# Fitting a nanobody to a PorT family protein

How does a binder cover a surface where oily and polar groups lie side by side? This site on the target, a PorT family protein, mixed aromatic and aliphatic side chains with charges and exposed backbone. Burying a nonpolar group is generally favorable, but a polar group that loses its water needs a new partner. All structures and binding effects here were computed rather than measured, and they may be mistaken.

Target sequence: MKQIRKIILSASMLLMFSITAFAESGFEAILNVPFGASIGIPPKSMKDYFGTSEAGAGFDSGVSAQLGYMIQAGDITAVSILAEVGYAYDTVSFRAKFKDEAGGGSFLIASPIHSLQVGLLPKFNINGLSIGIGGGVKIPMAMSAYYQIEDNRYIANGKTDPVKFNMNDIKNIFKPQVIGYIKLTFDYSIFLSDFFAINAGVYLGYDFMPKTALYTGMFYENPKEETSGTFDVGVQIGLRFGPQPY

Starting nanobody: EVQLLESGGGLVQPGGSLRLSCAASGFQFRIYNMSWVRQAPGKGPEWVSGIFVLDMKKRYADSVKGRFTISRDNSKNTLYLQMNSLRAEDTAVYYCAREGPFPRGKEDYFAYRGQGTLVTVSS

This is the structural model for those sequences.
């Protein structure tokens, strides 16, 4: 009799804990705003032309919705499967130093890109901590490009007027007309209520730039279409809606 | 305002030479790529030659390579085209142009151009 009651009580408690853990699963939504830097990896032809090439830095930002479902896996652990859709602002930037007869200087290319971002962002949640590994595509909608020259002597610093490209222009510039990306995120959620949190963290991303001759084509008689890339790094702040993972 | 004034055109016999000049004003000449574009009667514009902003690289169309030489003098805001071994097919109006920094086609070469100078090569 006592042994049977013990077994029934233990099974009942295990079932209640299992039901409770499963009941914490649900829809998850995050409104996310990144702030950071895009760090350009120059194409080989830039180094070939100038004899040097360096990463450029530019502004990285956007706004996205991360939508999906969180599955409670344990008392303090959960898995989130999220789709990410939004606006991405990336800057492709490359720098080269040069030396001329009057001294030396630098040549900077910068290209802000406005994209539609679509991807997946699975996350592992441990208490308030979330670790995400995501990827998808950025679809350029508009972009611009300019260059800037700094000279170490008496030649004034100069920046060209930006050249603007619409979506039809971009399809002739990028081959293919999409940017692949991957990212790693580390976020912490501070729940202010049962289903609402402030979410803040850091991200590290990589953009796989398509083949183009846009940035170096002016240097060569027969410009080579080349791939490049940018590292994106920064902080992000968001509003999280959904169940607590703990 | 961007101003480009070409000069040095004229009539020349086949095998002769001309030197075209382009006086630039109203912009920072040194920081822009400059080019020569020509338009023969009844034909579309043809890019002839270009020179990068710091006189680092010179580029030529295959039709003129070895015969034409582009140069610039940033202290005088002046672009030059030395044309040697002229042929009848070189007959055109020659335009000095400030290149768009990231050209997408021939209209970027014509965005800021002068009035042109006529070169006629005939016997």
């Amino acid at each position: 009799m006592k042994q049977i009651r013990k077994i029934i009580l233990s099974a009942s408690m295990l079932l209640m804990f299992s039901i409770t853990a499963f009941a914490e699963s649900g829809f998850e939504a995050i409104l996310n705003v990144p702030f950071g830097a895009s760090i350009g990896i120059p194409p080989k032809s830039m180094k070939d032309y100038f004899g040097t090439s360096e990463a450029g830095a530019g502004f990285d930002s956007g706004v996205s919705a991360q939508l999906g479902y969180m599955i409670q896996a344990g008392d303090i652990t959960a898995v989130s499967i999220l789709a990410e859709v939004g606006y991405a602002y990336d800057t492709v930037s490359f720098r080269a130093k040069f030396k001329d007869e009057a001294g030396g200087g630098s040549f900077l290319i910068a290209s802000p890109i406005h994209s539609l971002q679509v991807g997946l962002l699975p996350k592992f949640n441990i208490n308030g901590l979330s670790i995400g590994i995501g990827g998808g595509v950025k679809i350029p909608m508009a972009m611009s490009a300019y260059y800037q020259i700094e000279d170490n002597r008496y030649i004034a610093n100069g920046k060209t007027d930006p050249v603007k490209f619409n979506m039809n222009d971009i399809k002739n510039i990028f081959k293919p007309q999409v940017i692949g990306y991957i990212k790693l995120t580390f976020d912490y959620s501070i729940f202010l209520s049962d289903f609402f949190a402030i979410n803040a963290g850091v991200y590290l991303g990589y953009d796989f730039m398509p083949k183009t001759a846009l940035y170096t084509g002016m240097f060569y008689e027969n410009p080579k279409e080349e791939t490049s890339g940018t590292f994106d790094v920064g902080v992000q702040i968001g509003l999280r809606f959904g169940p607590q993972p703990y | 305002e961007v101003q480009l004034l070409e000069s040095g055109g004229g009539l020349v016999q086949p095998g002769g030479s001309l030197r075209l000049s382009c006086a630039a004003s109203g912009f920072q000449f040194r920081i822009y790529n400059m080019s020569w574009v020509r338009q023969a009667p009844g034909k579309g514009p043809e890019w002839v030659s270009g020179i990068f902003v710091l006189d680092m690289k010179k580029r030529y169309a295959d039709s003129v390579k070895g015969r034409f030489t582009i140069s610039r003098d940033n202290s005088k805001n002046t672009l030059y085209l030395q044309m040697n071994s002229l042929r009848a097919e070189d007959t055109a109006v020659y335009y000095c142009a400030r290149e768009g920094p990231f050209p997408r086609g021939k209209e970027d070469y014509f965005a800021y151009r002068g009035q042109g100078t006529l070169v006629t090569v005939s016997s």

Numbering runs sequentially along each chain, without an antibody scheme. At the start, the nanobody's first binding loop, CDR1, lay against target Tyr147, Ile149 and Gly158 to Thr160. CDR2 met an aromatic cluster of target Tyr49, Phe50, Phe98, Phe107 and Phe219, while CDR3 reached a largely nonpolar patch around target Ile109 and Tyr147.

## 1. Isoleucine 31 to leucine, phenylalanine 52 to isoleucine

The predicted effect of these swaps on binding, judged against the start, was an improvement, and the variant became the working design. In CDR1, Leu31 kept its predecessor's backbone hydrogen bond to target Tyr147 and extended its packing to target Asn157 and Thr160. In CDR2, Phe52 had touched much of the aromatic cluster, whereas Ile52 met only target Phe219. The binder shifted, and its Asn33 gained a hydrogen bond to the backbone of target Met218. Better seating may explain the gain, but neither swap could be credited alone.

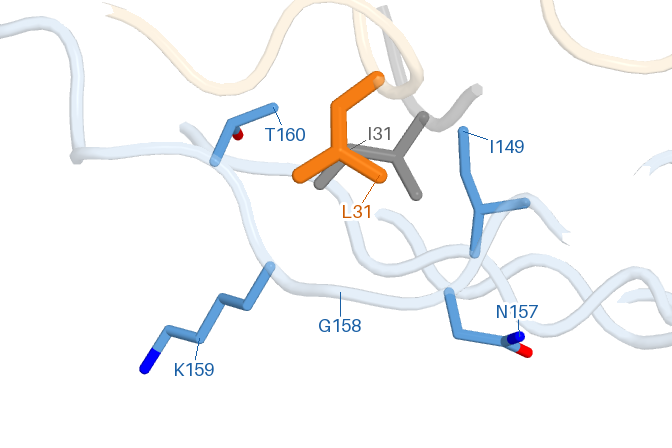
Isoleucine 31 to leucine, with the old side chain gray, the new one orange, and target Ile149 and Asn157 to Thr160 blue. Each close-up shows one of several predicted models, with close polar atoms joined by dashes; the text goes by what most predictions agree on, which may be fewer bonds.

## 2. Lysine 57 to tyrosine

As for tyrosine at this CDR2 position, the nanobody ended up with far worse predicted binding than the working design. Lys57 had only grazed target Tyr49, and the variant could not be placed reliably. So light a contact did not explain so large a loss.

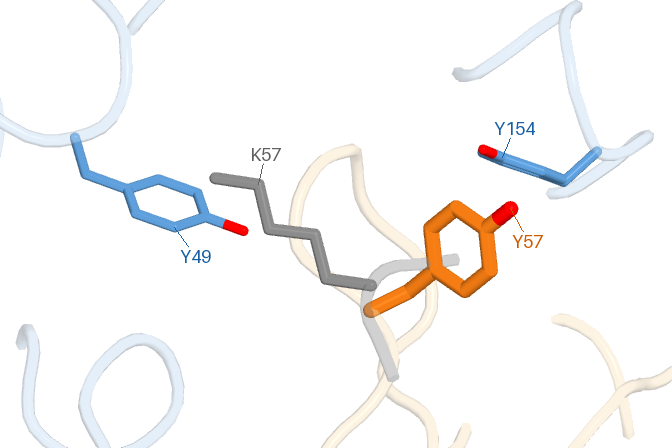
Lysine 57 to tyrosine, near target Tyr49 and Tyr154.

## 3. Leucine 54 to aspartate

Per the model, binding after this CDR2 swap moved downward relative to the working design. Leu54 had rested against target Phe50, Phe107, Ile149 and Phe219, with a backbone hydrogen bond to target Arg153. Asp54 merely brushed target Asp151 and Arg153. The binder also shifted, and its Asp55 lost a hydrogen bond to target Tyr49. A carboxylate is costly to strip of water and probably suited these oily surroundings poorly.

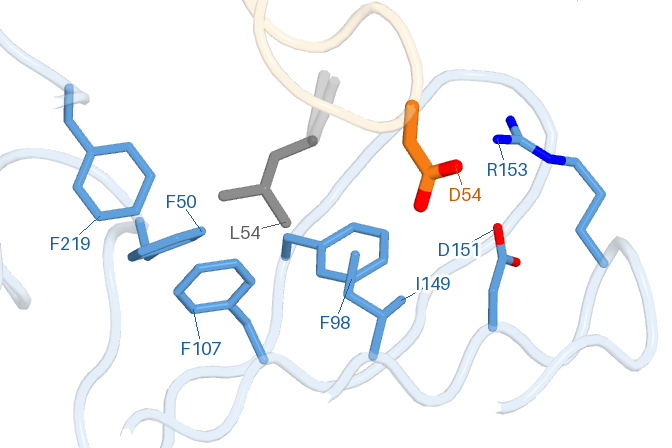
Leucine 54 to aspartate, among target Phe50, Phe107, Ile149, Asp151, Arg153 and Phe219.

## 4. Leucine 54 to glycine

Glycine was tried at the same position, and binding held about steady, per the model. Gly54 gave up leucine's packing but preserved the backbone hydrogen bond to target Arg153. This suggested that aspartate's penalty came from its charge or the disturbed hydrogen bonding more than from lost packing. The working design kept Leu54.

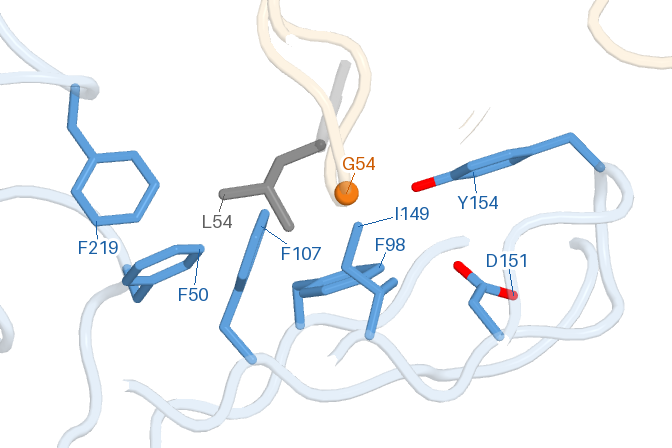
Leucine 54 to glycine, with target Phe50, Phe98, Phe107, Ile149 and Phe219.

## 5. Leucine 31 to phenylalanine, asparagine 33 to alanine, isoleucine 52 to leucine

As long as these three swaps were included, the binder was expected to fall far short of the working design. Previously, Leu31 had lain along target Ile149 and Asn157 to Thr160, Asn33 had bonded to the backbone of target Met218, and Ile52 had touched target Phe219. No dependable pose emerged for the variant. Alanine cannot make asparagine's side-chain hydrogen bond, but any of the swaps could have contributed.

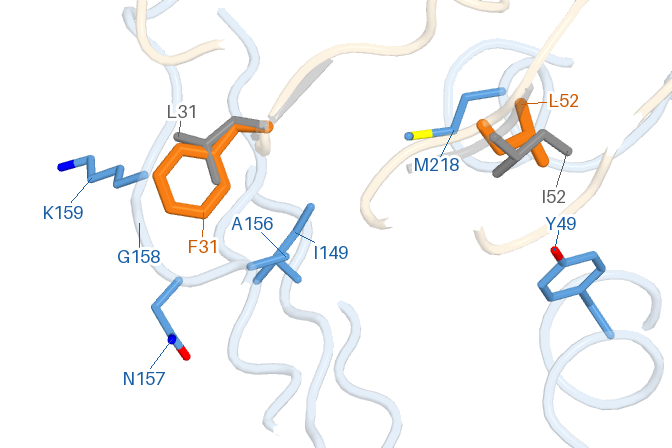
Leucine 31 to phenylalanine and isoleucine 52 to leucine, laid onto the earlier design's pose beside target Tyr49, Ile149, Ala156 to Lys159 and Met218.

## 6. Leucine 54 to tryptophan, lysine 57 to serine

The computed effect of this CDR2 pair on binding was a large reduction from the working design. Leu54 had sat in the aromatic cluster and Lys57 at the edge of target Tyr49, but their replacements could not be located with confidence. Tryptophan may have been too bulky, although replacing Lys57 alone had already been costly in trial 2.

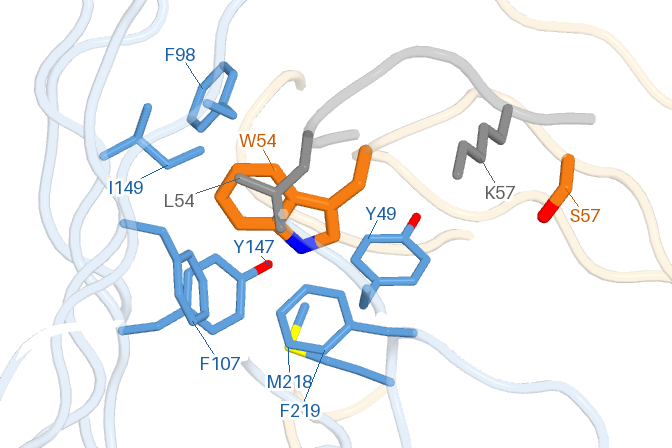
Leucine 54 to tryptophan and lysine 57 to serine, near target Tyr49, Phe98, Phe107 and Phe219.

## 7. Glycine 100 to asparagine

With asparagine at this CDR3 position, the nanobody ended up binding far better in the model, and the swap joined the working design. Gly100 had made no lasting contact, and Asn100 only skimmed target Val163. Nearby, binder Pro101 traded target Val163 for Met218, and binder Arg104 gained packing against target Asp169. The direct contact hardly accounted for the gain. Since glycine is unusually flexible, asparagine may have steadied the loop in a useful shape.

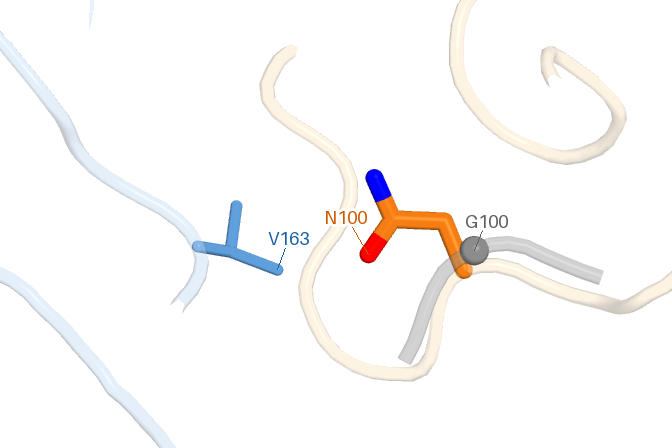
Glycine 100 to asparagine, beside target Val163.

## 8. Phenylalanine 102 to methionine

Modelled binding after this CDR3 swap moved sharply downward from the new working design. Both side chains touched the same patch: target Ile109, Ala145, Tyr146, Tyr147, Val163, Phe165 and Leu214. Elsewhere, CDR2 lost packing against target Phe98 and Phe219. Having the same neighbors does not ensure the same fit, and a rigid, flat ring probably filled this patch better than a flexible chain.

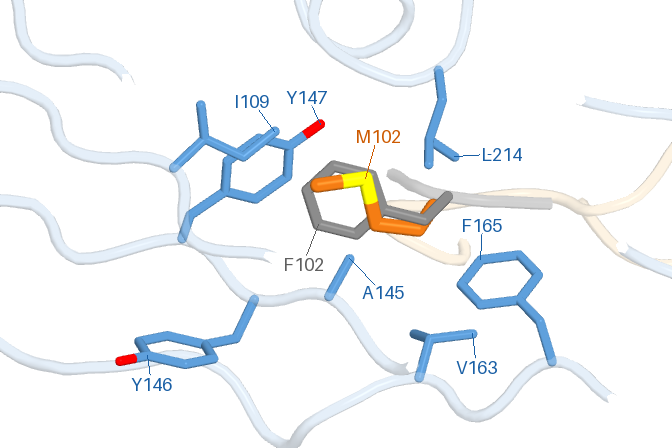
Phenylalanine 102 to methionine, against target Ile109, Tyr147, Val163, Phe165 and Leu214.

## 9. Arginine 30 to lysine, leucine 54 to glycine, phenylalanine 102 to tryptophan

One swap in each loop was tried, and binding dropped, per the model. Unlike Arg30, which had no stable partner, Lys30 touched target Ala156 and bonded to the backbone of target Asn157. Gly54 offered only a backbone hydrogen bond to target Arg153 in place of leucine's packing. Trp102 kept phenylalanine's neighbors, while binder Arg104 lost its packing against target Asp169. These mixed changes did not reveal which swap was responsible.

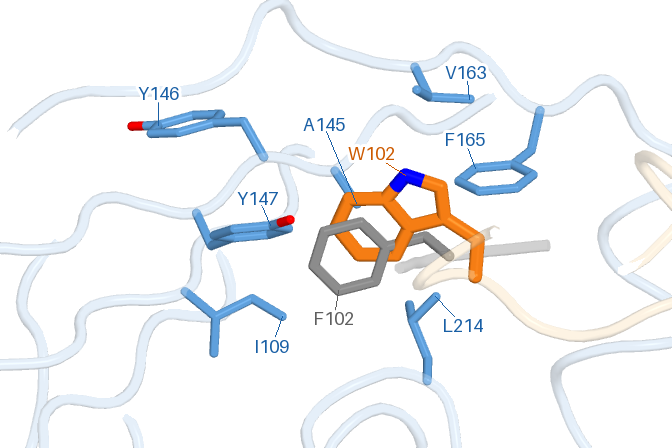
Phenylalanine 102 to tryptophan, with target Ile109, Tyr147, Val163, Phe165 and Leu214.

## 10. Leucine 54 to isoleucine, aspartate 55 to asparagine, phenylalanine 102 to tryptophan

With these three swaps included, the nanobody was predicted to outbind the working design, and all were carried forward. Ile54 kept leucine's contact with target Phe98 but exchanged target Phe50, Phe107 and Ile149 for Tyr49 and Phe219. Asp55 had bonded to target Tyr49, whereas Asn55 lay against target Phe98 and Asp100 and bonded to target Arg153. Trp102 covered the same patch with a larger ring.

Binder Gln28 and framework Asn74 also gained hydrogen bonds to the target backbone, at Lys159 and Tyr154 respectively. Trp102 had now appeared in both a loss and a gain, leaving its own contribution unresolved.

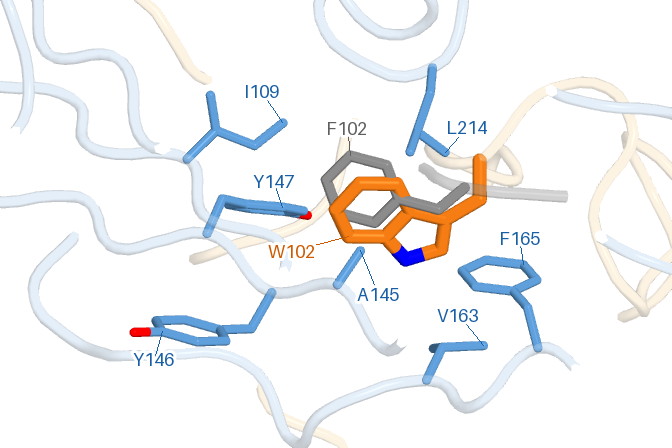
Phenylalanine 102 to tryptophan, amid target Ile109, Ala145 to Tyr147, Val163, Phe165 and Leu214.

## 11. Isoleucine 54 to phenylalanine

The predicted effect of this swap, judged against the updated working design, was a reduction in binding. Phe54 left target Tyr49 but added target Phe50, Phe107, Ile149 and Met218, while binder Asn55 lost touch with target Phe98. Wider contact need not mean better binding: the ring may have crowded the cluster at its neighbor's expense.

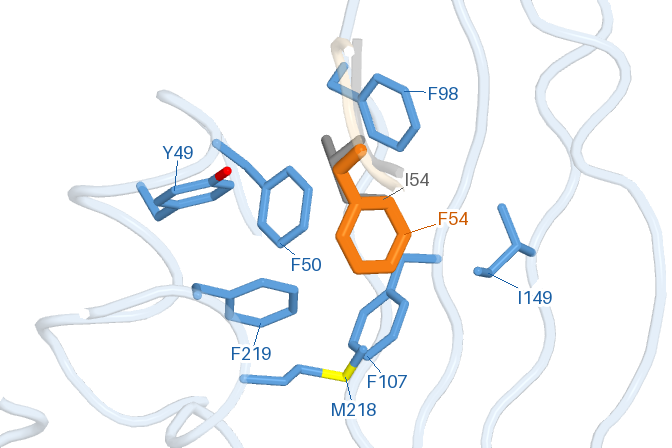
Isoleucine 54 to phenylalanine, among target Tyr49, Phe50, Phe98, Phe107 and Phe219.

## 12. Isoleucine 54 to glycine, tryptophan 102 to phenylalanine

As for shrinking both residues, the binder ended up with far weaker computed binding. Gly54 lost isoleucine's aromatic partners and made only a backbone hydrogen bond to target Arg153, while Phe102 kept tryptophan's neighbors. Binder Gln28 lost its bond to target Lys159, and binder Asn55 came away from target Phe98. Reduced nonpolar burial was a plausible cause, though glycine had matched leucine in trial 4 and neither swap was isolated here.

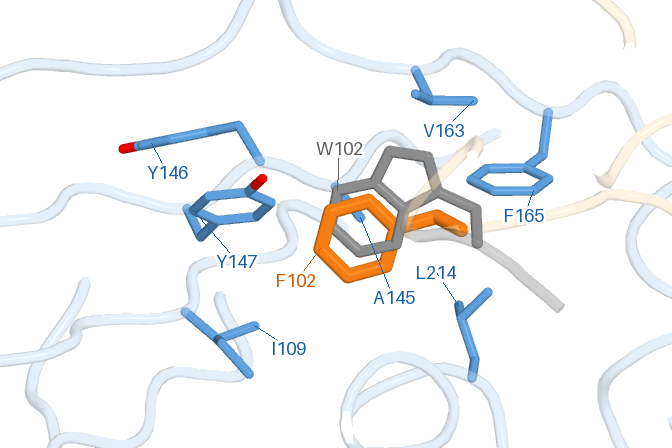
Tryptophan 102 to phenylalanine, against target Ile109, Tyr147, Val163, Phe165 and Leu214.

## 13. Asparagine 55 to aspartate

Per the model, binding after this reversal moved downward relative to the working design. Asp55 returned to its hydrogen bond with target Tyr49, giving up asparagine's contacts with target Phe98, Asp100 and Arg153. This isolated one swap from trial 10 and supported a contribution from Asn55. The two side chains are similar in size, but a neutral amide presumably sat more comfortably beside the negative charge of target Asp100.

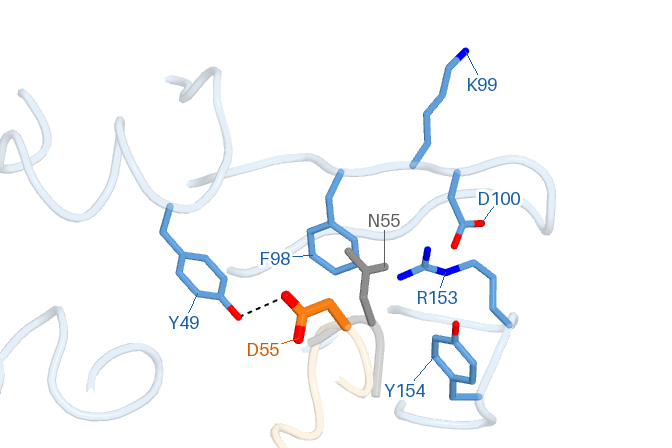
Asparagine 55 to aspartate, near target Tyr49, Phe98, Asp100 and Arg153.

## 14. Asparagine 33 to phenylalanine

Phenylalanine was tried at this CDR1 position, and predicted binding dropped steeply. Phe33 leaned on target Tyr147 and Met218 and bonded to the former through its backbone, but asparagine's hydrogen bond to the backbone of target Met218 was gone. The binder shifted, forming a salt bridge from its Arg98 to target Asp161 while losing contacts at target Phe98, Lys159 and Thr160. The small amide may have helped set the binder's position.

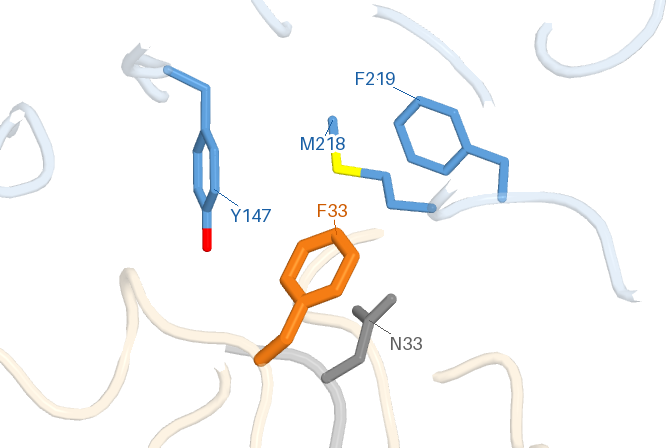
Asparagine 33 to phenylalanine, beside target Tyr147, Met218 and Phe219.

## 15. Proline 103 to tyrosine

With this CDR3 swap included, the binder was expected to track the working design closely. Pro103 had touched target Ala213 and Leu214, whereas Tyr103 reached target Phe165 and Ile173. One nonpolar contact apparently substituted for another, and the working design retained proline.

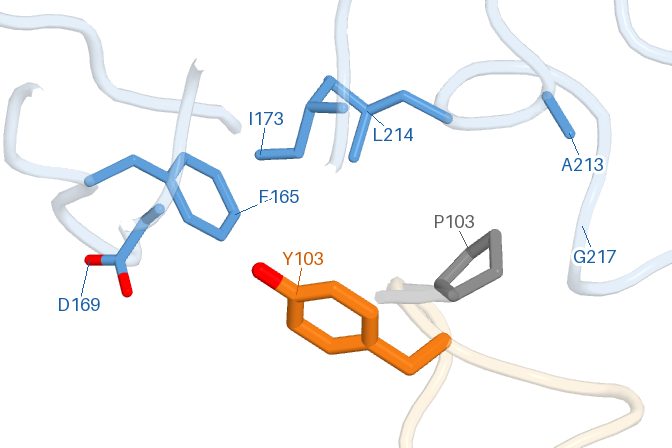
Proline 103 to tyrosine, with target Phe165, Ile173, Ala213 and Leu214.

## 16. Isoleucine 52 to leucine, isoleucine 54 to glycine, tryptophan 102 to phenylalanine

The modelled effect of these swaps on binding was a large reduction from the working design. Leu52 settled against target Tyr49 and Phe219, which Ile52 had only grazed. Gly54 again traded packing for a backbone bond to target Arg153, Phe102 kept the same neighbors, and binder Asn55 lost target Phe98 and Arg153. Closer contact at position 52 did not rescue the pair from trial 12.

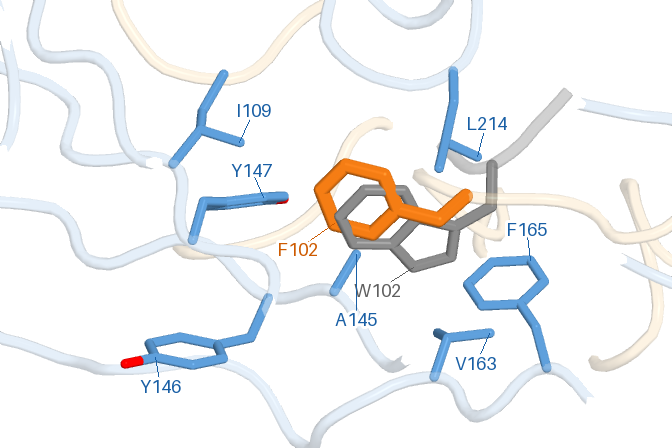
Tryptophan 102 to phenylalanine, amid target Ile109, Ala145 to Tyr147, Phe165 and Leu214.

## What this target wants from a binder

The best design overall came from trial 10, with a confidently modelled interface and far better predicted binding than the start. It carried the new residues Leu31, Ile52, Ile54, Asn55, Asn100 and Trp102.

Final nanobody: EVQLLESGGGLVQPGGSLRLSCAASGFQFRLYNMSWVRQAPGKGPEWVSGIIVINMKKRYADSVKGRFTISRDNSKNTLYLQMNSLRAEDTAVYYCARENPWPRGKEDYFAYRGQGTLVTVSS

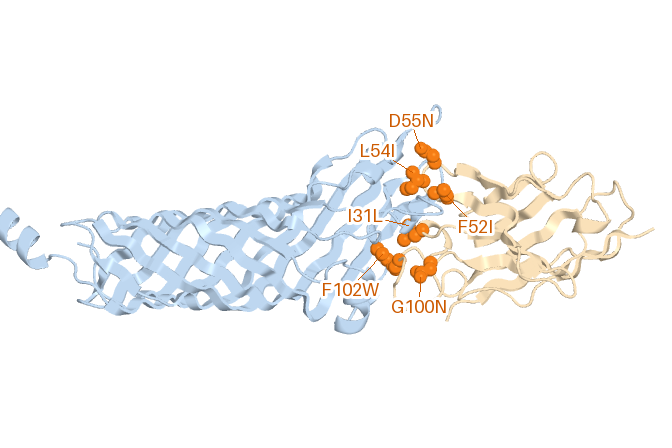
The final complex, with the target pale blue, the binder pale orange, and side chains that differ from the start as orange spheres.

In CDR3, the predictions favored an aromatic ring at binder position 102 against the patch around target Tyr147, although tryptophan was never compared with phenylalanine in isolation. They strongly preferred asparagine to glycine at 100 and accepted proline or tyrosine at 103. In CDR1, they favored an aliphatic residue at 31 beside target Ile149 and a small hydrogen-bonding amide at 33 facing the target backbone. In CDR2, the preferred combination placed isoleucines at 52 and 54 by the aromatic cluster and neutral asparagine at 55 near target Asp100 and Arg153.

The predictions disfavored aspartate at binder positions 54 and 55, phenylalanine at 33 and 54, tyrosine at 57 and methionine at 102. Although the site was rich in aromatic residues, they favored rings only in particular places, supported by compact nonpolar side chains and well-placed amides.